Notebook on a VH/VL binder for a DUF3861 domain-containing protein

The target was a DUF3861 domain-containing protein, a small protein named for a domain of unknown function; the chain shown may be one domain of it. The binder was an antibody Fv, a VH paired with a VL, and both are numbered straight along each chain.

Target sequence: MKQHQYHVTVQHLKNAKGEASTYTERLEFYAGNHDDIFEIVERLKKADFFDDETTKSFGVGLKLFSEVMLENRDHPLFQEFLPQFGQFMKNLKQLVKTQSS

Starting binder, VH then VL: VH: QVQLQESGGGLVQPRGSLKLSCAASGFTFSNYYMNWVRQAPGKGLEWVARILDKVISYATYYADSVRDRFTISRDDSQSMLYLQMNNLKTEDTGIYYCVREGFNGAFDYWGQGTTLTVSS VL: DIQLTQSPSSLAVSAGEKVTMNCKSSQNLRDILFGVILLAWYRQKPGQSPKLLIYWASIRDSGVPDRFTGSGSGTDFTLTISSVQAEDLAVYYCKQDEDLPTFGGGTKLEIK

Backbone model:
Amino acid sequence: MKQHQYHVTVQHLKNAKGEASTYTERLEFYAGNHDDIFEIVERLKKADFFDDETTKSFGVGLKLFSEVMLENRDHPLFQEFLPQFGQFMKNLKQLVKTQSS
Amino acid sequence: QVQLQESGGGLVQPRGSLKLSCAASGFTFSNYYMNWVRQAPGKGLEWVARILDKVISYATYYADSVRDRFTISRDDSQSMLYLQMNNLKTEDTGIYYCVREGFNGAFDYWGQGTTLTVSS
Amino acid sequence: DIQLTQSPSSLAVSAGEKVTMNCKSSQNLRDILFGVILLAWYRQKPGQSPKLLIYWASIRDSGVPDRFTGSGSGTDFTLTISSVQAEDLAVYYCKQDEDLPTFGGGTKLEIK
Repeated sequence: MKQHQYHVTVQHLKNAKGEASTYTERLEFYAGNHDDIFEIVERLKKADFFDDETTKSFGVGLKLFSEVMLENRDHPLFQEFLPQFGQFMKNLKQLVKTQSS
Repeated sequence: QVQLQESGGGLVQPRGSLKLSCAASGFTFSNYYMNWVRQAPGKGLEWVARILDKVISYATYYADSVRDRFTISRDDSQSMLYLQMNNLKTEDTGIYYCVREGFNGAFDYWGQGTTLTVSS
Repeated sequence: DIQLTQSPSSLAVSAGEKVTMNCKSSQNLRDILFGVILLAWYRQKPGQSPKLLIYWASIRDSGVPDRFTGSGSGTDFTLTISSVQAEDLAVYYCKQDEDLPTFGGGTKLEIK
């Protein structure tokens, strides 16, 4: 099965009060995905729903979360939710089409 | 339980008009994309038209064979789907199915169909 | 439009035999946003409306017997019935919905 391979890093910068982080290590992990997340972000960016930073957060989050669900669709957490997420994705696809020229 | 009931089929002359209706029950109609699919006598299935939900402003799509002649519409308050068919041709003859599009993208519920015959 | 070509157009087998039928797409089928294959299989028994069997190329709809298996990716898809029963007499259609939906021409299955 062909997948793109990613190294994901999350660095905590400031707490909710605006104070500098006390974490000295990053949250790091590897993730596979059948799709090129860079290409997905660029397509979402052209649809112009959000500013640049929000689009990256939305696109990366969407693809990381959806791959976990699709690879674990038998898990009780996902069984009834996955079809509803499918409708959300269908609506997103149609909105992206109407914004692209 | 999901039910889809088509009505309004009949015999029409070429270049005539007819409006099909579909009454839906047993599910939250407004949450689903709806479709019409037809089947000519002894032939295969042909998708005709799709109407989306409120989130996408009820966008509509048509097969090339019916574009500009057919209009799909819906009334979510009455759970009704419609197909207005104008300038009918003999090749439009067939059974017309009201079809629900499930969240997984498949056509998961089909009505019994209503028959349109376009003949001189 | 994406064209689907089904083969064979018809076949006849004895009850208990294995049947494989094919659906070939003119383009690769993959929904890049959701990551699923929008390819489904439908069964239409004589005088009846079509019924969904398989969605996303390989997932059986609720209540569909285990003898029905969908597989494939890219442009080549198959529906397999592992042990055909008399009630499987029907026409089988594949459908794609990557862009606008289109159906294959159907495969008619007869039981000897």

The structures and binding outcomes here were all computed; none was measured in an experiment.

The site lay mostly on target helices. VH faced a polar stretch, with target Q87, K90, N91 and Q94 beside the greasier P83 and L95. VL covered a mixed patch: acids D35 and E39, bases R43, K93 and K97, and oily I40, L70, F85 and M89. In the starting model, VH E101 paired with target K90, VL R30 with target D35, and VL E98 with target K93. Each round below changed the best design so far, called the reference.

The first round made two VL changes, L33M in CDR-L1 and I59Y in CDR-L2. L33 had rested against target I40 and K93, with its backbone hydrogen-bonded to target K63; I59 had lain against target R73. The effect of L33M with I59Y on target engagement was predicted to be reduced, and the reference stayed. The model settled on no dependable placement, so there were no new contacts to read and no clear reason for the loss.

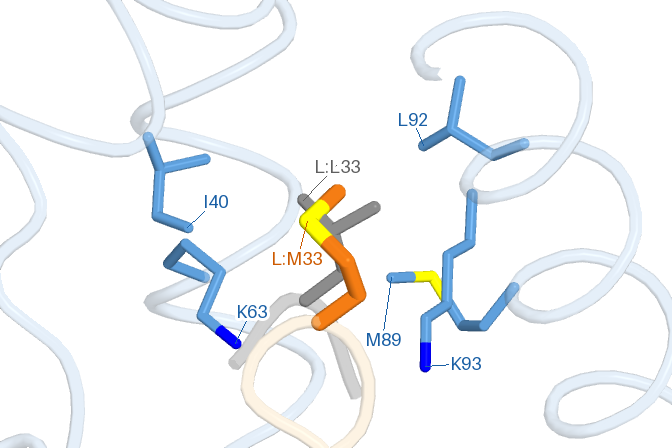
VL L33M near target I40, K63, M89, L92 and K93, with the old side chain gray, the new one orange and the target's residues blue. Dashes in these pictures mark polar contacts in a single prediction; the text counts only contacts that most of the models share.

The next round paired VH I56V, in CDR-H2, with VL R30Y, in CDR-L1. I56 had sat against target N91, Q94 and L95, and R30 had formed a salt bridge with target D35. Relative to the reference, the predicted affinity was raised, and both changes were carried forward. V56 kept all three of its neighbors. Y30 gave up the charge pair but hydrogen-bonded to target D35 and lay against it, while VH D53 gained a hydrogen bond to target N91. Tyrosine's polar ring probably made up for the lost charge, though the two changes cannot be separated.

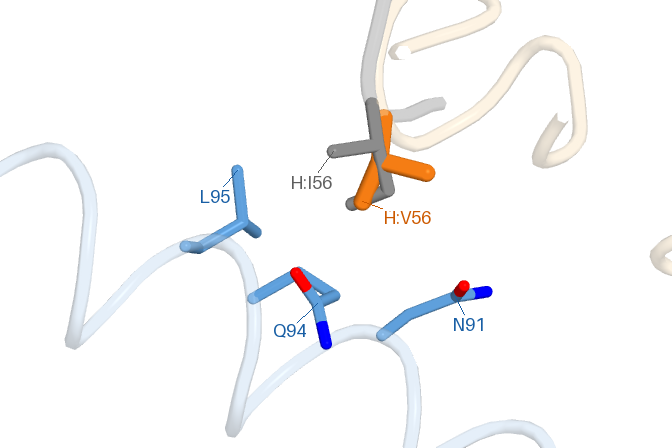
VH I56V beside target N91, Q94 and L95.

Three VH changes followed: Y33H, L52S and E101W. Y33, in CDR-H1, had rested on target Q87, K90 and N91 and hydrogen-bonded to N91. L52, in CDR-H2, had covered target Q94, and E101, in CDR-H3, had held its salt bridge with target K90. Predicted binding with the three together worsened by a large margin, and the reference stayed. The modelled complex was too uncertain to show contacts. A likely contributor was the loss of negative charge opposite target K90, since tryptophan cannot replace it.

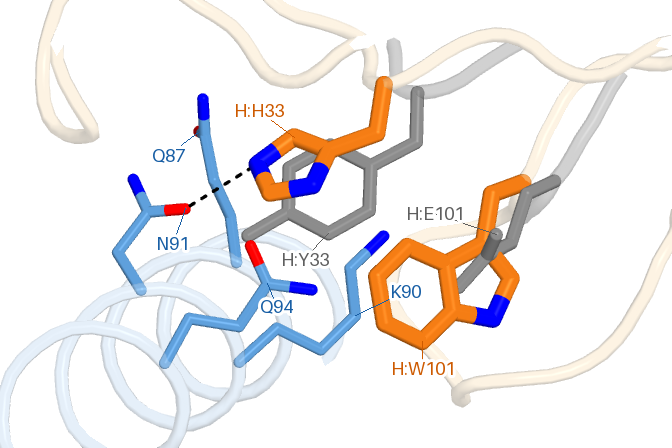
VH Y33H and E101W near target Q87, K90, N91 and Q94.

The next round tried VH Y33T with VH V56F. Y33 still had its contacts with target Q87, K90 and N91, and V56 lay against target N91, Q94 and L95. The effect of this pair on target engagement was predicted to be a reduction, and neither change was kept. Again no trustworthy arrangement emerged. Threonine is much smaller than tyrosine and has no ring to cover the target, which may have counted against it, but V56F could equally have been at fault.

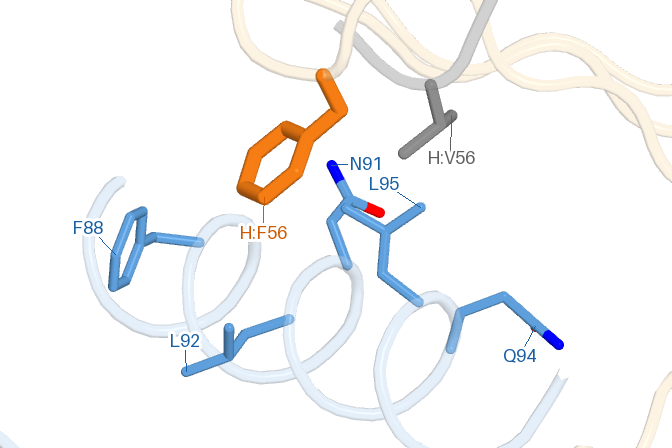
VH V56F near target F88, N91, L92, Q94 and L95.

Three VL changes came next: L33V, F34Y and E98W. L33 now touched target I40, M89, L92 and K93 and kept its backbone hydrogen bond to K63. F34, also in CDR-L1, sat on target F85, G86 and M89. E98, in CDR-L3, had both a salt bridge and a backbone hydrogen bond to target K93. Relative to the reference, the predicted affinity was neither raised nor lowered, so the reference stayed. V33 lost target M89 and the bond to K63, Y34 exchanged F85 for K90, and W98 kept only the backbone bond to K93. VH D53 also lost its bond to target N91. The contacts do not explain why so many losses cost so little.

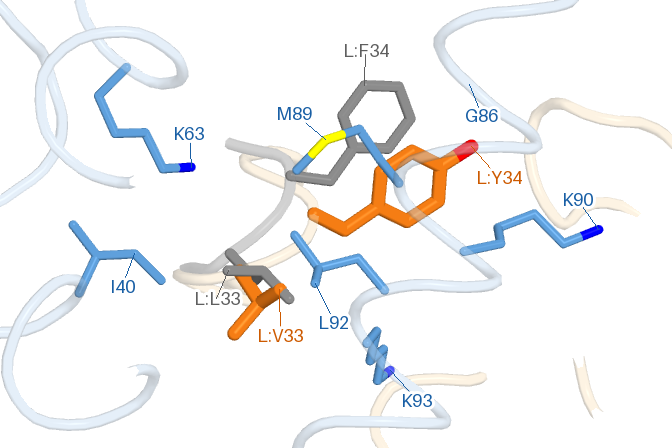
VL L33V and F34Y near target I40, K63, G86, M89, K90, L92 and K93.

VL L33V returned in the next round, now with VH D53L. D53, in CDR-H2, had hydrogen-bonded to target Q87 and N91; L33 had the contacts just described. Predicted binding worsened greatly, and the reference stayed. No reliable pose was found. Leucine cannot make the hydrogen bonds that D53's side chain made to this polar stretch, and V33 had been tolerated in the round before, so suspicion leans toward D53L without settling on it.

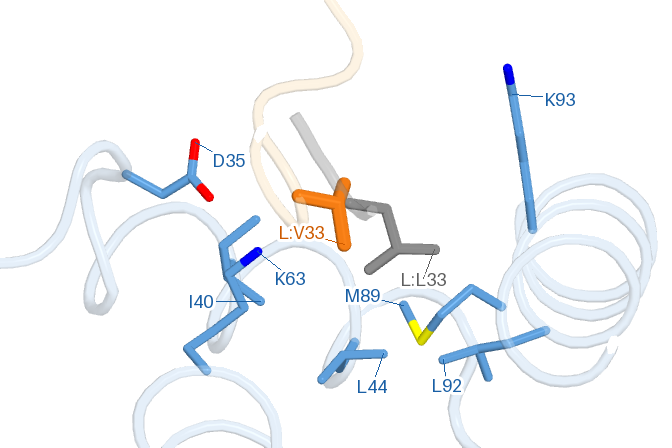
VL L33V, laid onto the earlier design's pose, near target D35, I40, L44, K63, M89, L92 and K93.

The following round combined VH L52F and F103Y with VL E98R. L52 covered target Q94; F103, in CDR-H3, lay against target P83, Q84 and Q87; E98 paired with target K93. The effect on target engagement was predicted to be reduced, and the reference stayed. The model was too unsure of the complex to list contacts. The arginine probably hurt, since it would have set a positive charge facing the positive K93, but the shares of the other two changes are unknown.

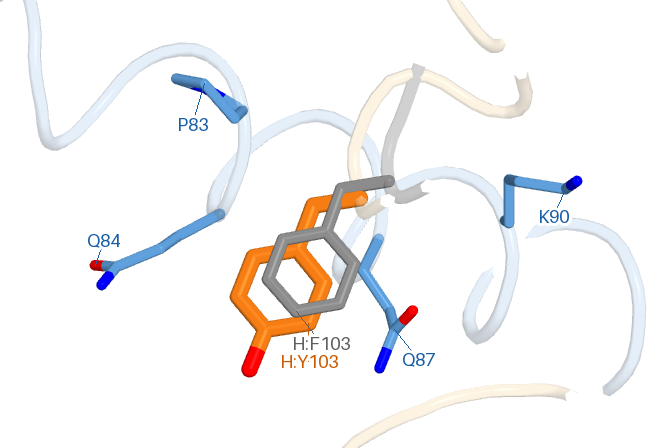
VH F103Y near target P83, Q84, Q87 and K90.

Two VH changes were then made together, D53Q and E101W. D53 held its hydrogen bonds to target Q87 and N91, and E101 its salt bridge with target K90. Relative to the reference, the predicted affinity was lowered sharply, and the reference stayed. No firm pose was returned. Both changes removed a negative charge from a VH surface that faced target K90, which may be why the pair fared so badly.

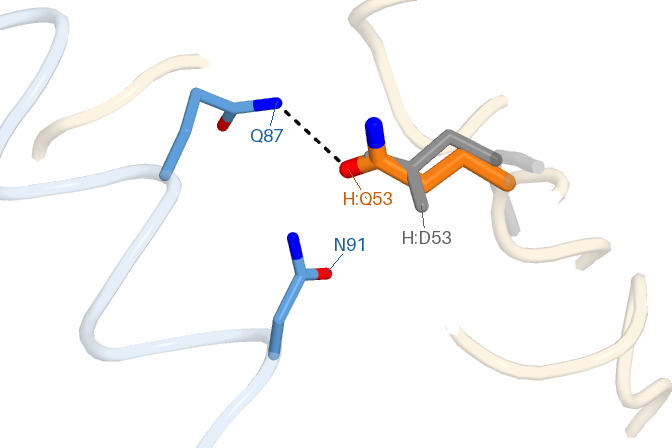
VH D53Q near target Q87 and N91.

The next round changed VL I32 to D and VL E98 to L. I32, in CDR-L1, had lain on target E39, I40 and R43, while E98 had paired with target K93 through its side chain and its backbone. Predicted binding improved, and both changes joined the reference. D32 formed a salt bridge with target R43, a backbone hydrogen bond to K63 and contact with I40, though its charge also sat close to the like charge of E39. L98 kept the backbone bond to K93 without the salt bridge. The new charge pair with R43 is the likeliest source of the gain, though the two changes were not tested apart.

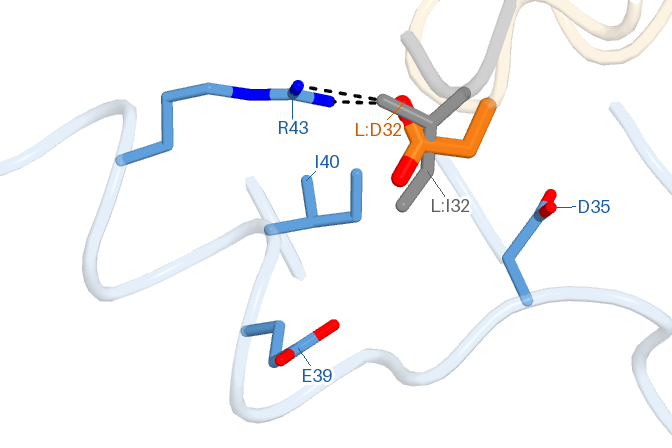
VL I32D near target D35, E39, I40 and R43.

VH V55H and G105W came next. V55, in CDR-H2, had rested on target N91, and G105, in CDR-H3, had no more than brushed K90. The effect of this pair on target engagement was predicted to be reduced, and the reference stayed. W105 gained a good deal, lying over target M89, K90 and K93 and bonding to the backbone of G86. H55, however, only grazed N91 and L95, and VH N31 and D53 both lost their hydrogen bonds to target Q87. Those lost polar contacts may have outweighed what the large ring gained.

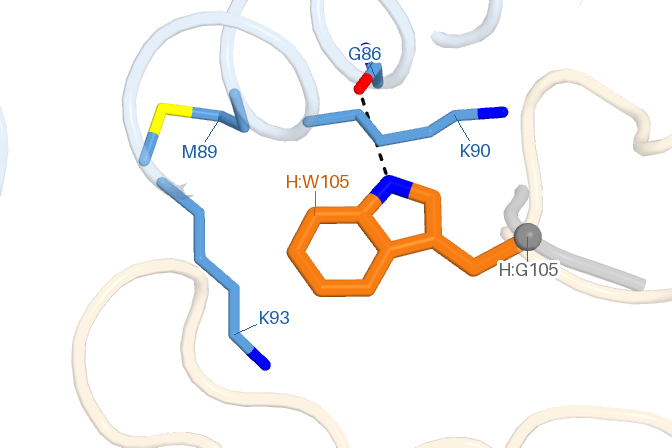
VH G105W near target G86, M89, K90 and K93.

The next round restored two earlier residues, VH V56I and VL D32I, and added VL I59F. V56 lay against target N91, Q94 and L95, D32 held its salt bridge with target R43, and I59 rested on target R73. Relative to the reference, the predicted affinity was lowered, and the reference stayed. I56 and F59 touched the same target residues as before. I32 returned to target E39, I40 and R43 but lost the salt bridge and its backbone bond to K63, and VL L33 lost its own bond to K63. Losing the charge pair with R43 fits the result best.

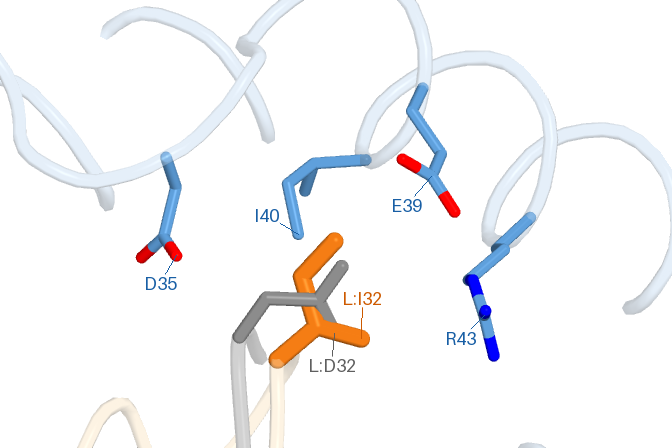
VL D32I near target D35, E39, I40 and R43.

VH V55D and G105Y were then tried with VL L33T. V55 sat on target N91, G105 hardly met K90, and L33 covered target M89, L92 and K93 while its backbone bonded to K63. Predicted binding worsened by a wide margin, and the reference stayed. D55 merely skimmed N91, although Y105 did settle on K90. T33 kept K93 and the bond to K63 but lost M89 and L92. VH N31 also lost its bond to target Q87. The smaller, more polar threonine probably suited the oily M89 and L92 poorly, but it cannot be blamed alone.

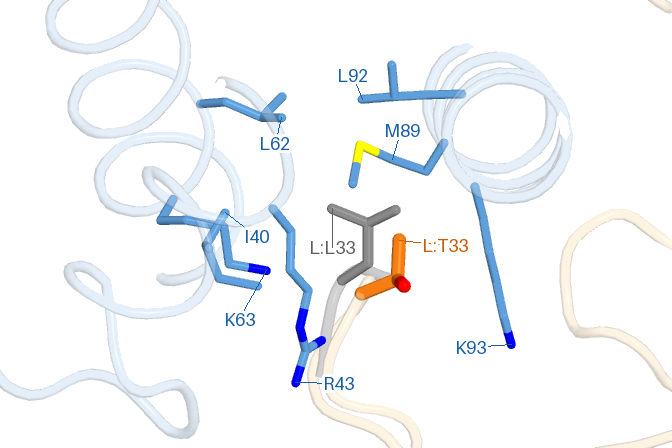
VL L33T near target I40, R43, L62, K63, M89, L92 and K93.

Three changes followed: VH Y33Q, VH F103E and VL D32M. Y33 rested on target Q87 and K90 and bonded to N91, F103 covered target P83, Q84 and Q87, and D32 paired with target R43. The effect on target engagement was predicted to be a large reduction, and the reference stayed. No dependable complex was modelled. The round removed two aromatic rings and the charge facing R43, and any of these losses could have contributed.

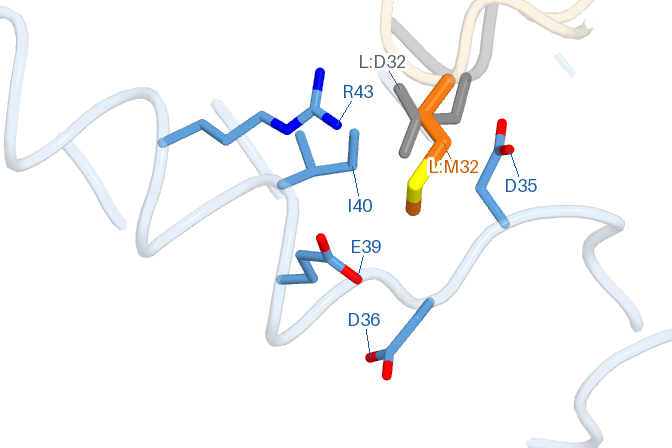
VL D32M near target D35, D36, E39, I40 and R43.

The next round changed VH A59L, VL Y30R and VL D31E. A59, in CDR-H2, had barely met target Q94; Y30 lay on target D35 and hydrogen-bonded to it; D31, in CDR-L1, touched target K93 and formed a salt bridge with it. Relative to the reference, the predicted affinity was raised, and all three changes were carried forward. R30 regained the salt bridge with D35 and also lay against H34. E31 stayed on K93 without the salt bridge, and L59 just reached T98. VL F34 also gained contact with target L70 and F85. The restored charge pair with D35 may have helped, but the gain belongs to the set.

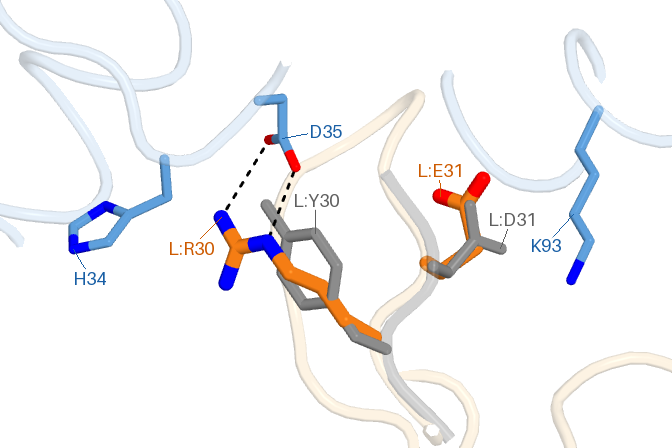
VL Y30R and D31E near target H34, D35 and K93.

VH Y33W was then paired with VH L59A, which undid one of the changes just adopted. Y33 rested on target K90 and bonded to N91, and L59 only touched the edge of T98. Predicted binding held about level, and the reference stayed. W33 kept both of those contacts and added N91 to its packing, while A59 slipped back to a light touch on Q94. Tryptophan, also a large aromatic, seems able to stand in for tyrosine here.

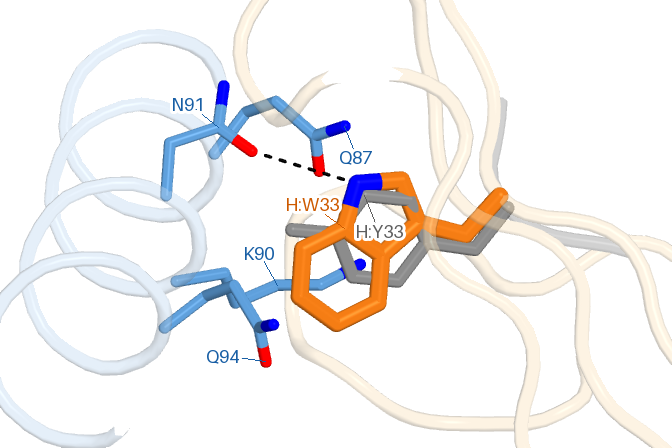
VH Y33W near target Q87, K90, N91 and Q94.

VH L52M came with VL E31D, another return to an earlier residue. L52 covered target Q94, and E31 lay on target K93. The effect on target engagement was predicted to be negligible, so the reference stayed. M52 kept Q94, and D31 recovered its salt bridge with K93, but VL D32 lost its contact with target I40. Leucine and methionine are both oily and similar in size, which fits the level result.

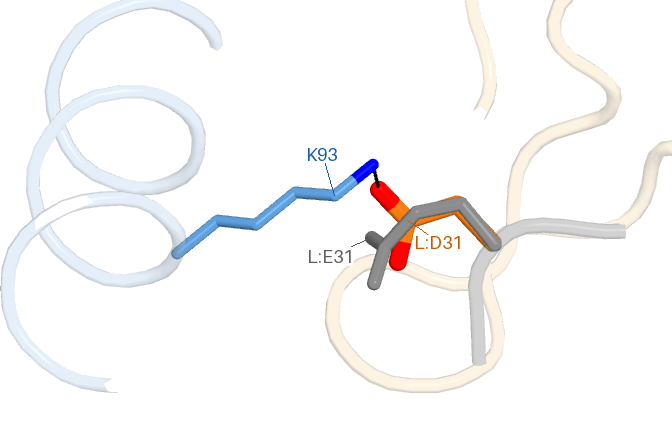
VL E31D near target K93.

The last round joined VH L52Q to VL L33F and I59M. L52 sat on target Q94, L33 on target M89, L92 and K93, and I59 on target R73. Relative to the reference, the predicted affinity was far lower, and the reference stayed. F33 reached more of the target, adding I40, R43 and V96, and M59 kept R73. Yet Q52 only grazed Q94, VL R30 lost its salt bridge with target D35, and D32 lost contact with D35 and I40. The bulkier ring may have disturbed its CDR-L1 neighbors, though the other changes could also have mattered.

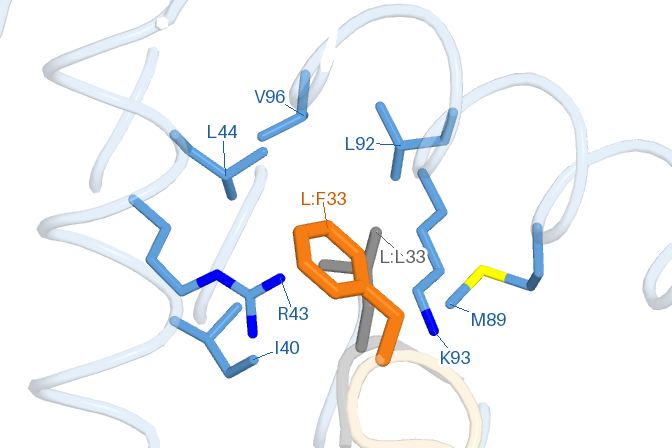
VL L33F near target I40, R43, L44, M89, L92, K93 and V96.

The best design was therefore the reference set by the round with A59L, Y30R and D31E. It differed from the start by VH I56V and A59L and VL D31E, I32D and E98L, with VL R30 back to its original residue. Its predicted binding was far better than the starting binder's.

Best design, VH then VL: VH: QVQLQESGGGLVQPRGSLKLSCAASGFTFSNYYMNWVRQAPGKGLEWVARILDKVVSYLTYYADSVRDRFTISRDDSQSMLYLQMNNLKTEDTGIYYCVREGFNGAFDYWGQGTTLTVSS VL: DIQLTQSPSSLAVSAGEKVTMNCKSSQNLREDLFGVILLAWYRQKPGQSPKLLIYWASIRDSGVPDRFTGSGSGTDFTLTISSVQAEDLAVYYCKQDLDLPTFGGGTKLEIK

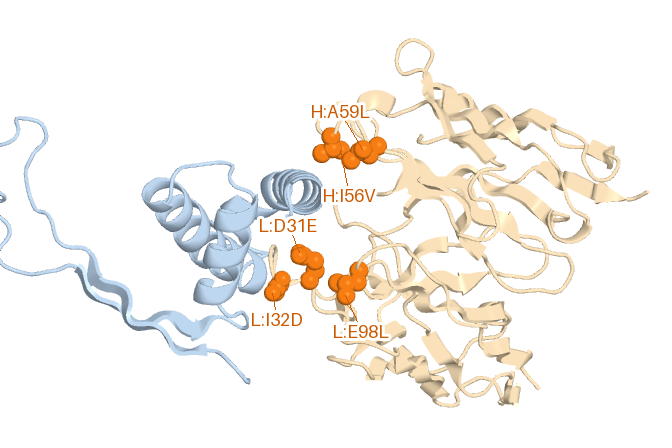
The whole final complex, with the target pale blue, the binder pale orange and the side chains that differ from the start as orange spheres.

For VH, the predictions favor a large aromatic at 33, over target K90 and N91: Y and W held, while rounds with H, T or Q lost. They favor an acid at 101 facing target K90, and D at 53 for its hydrogen bonds to target Q87. Position 52 wants an oily side chain of moderate size over target Q94; L and M served, while S, F and Q appeared only in losing rounds. F at 103 and small, oily V at 55 and 56 are the safer choices, and a large ring at 105 did not pay. L59 has little support of its own, since the return to A came in a level round.

For VL, the predictions favor D at 32, paired with target R43, and a partner for target D35 at 30, where both R and Y appeared in winning rounds. L33 is best kept: V was tolerated once, but M, T and F came only with losses. I59 is also best left alone, as Y, F and M all sat in losing rounds. At 98, the backbone bond to target K93 seems to matter more than the side chain's charge, and arginine is best avoided. At 31, D and E look interchangeable.

Most of these changes were tested in company, so each lesson is a leaning rather than a proof. Overall, the predictions favor acids facing target K90 and R43, a polar or positive partner for D35, and oily or aromatic cover over the rest. They disfavor giving up those charges, or adding bulk that costs neighboring contacts.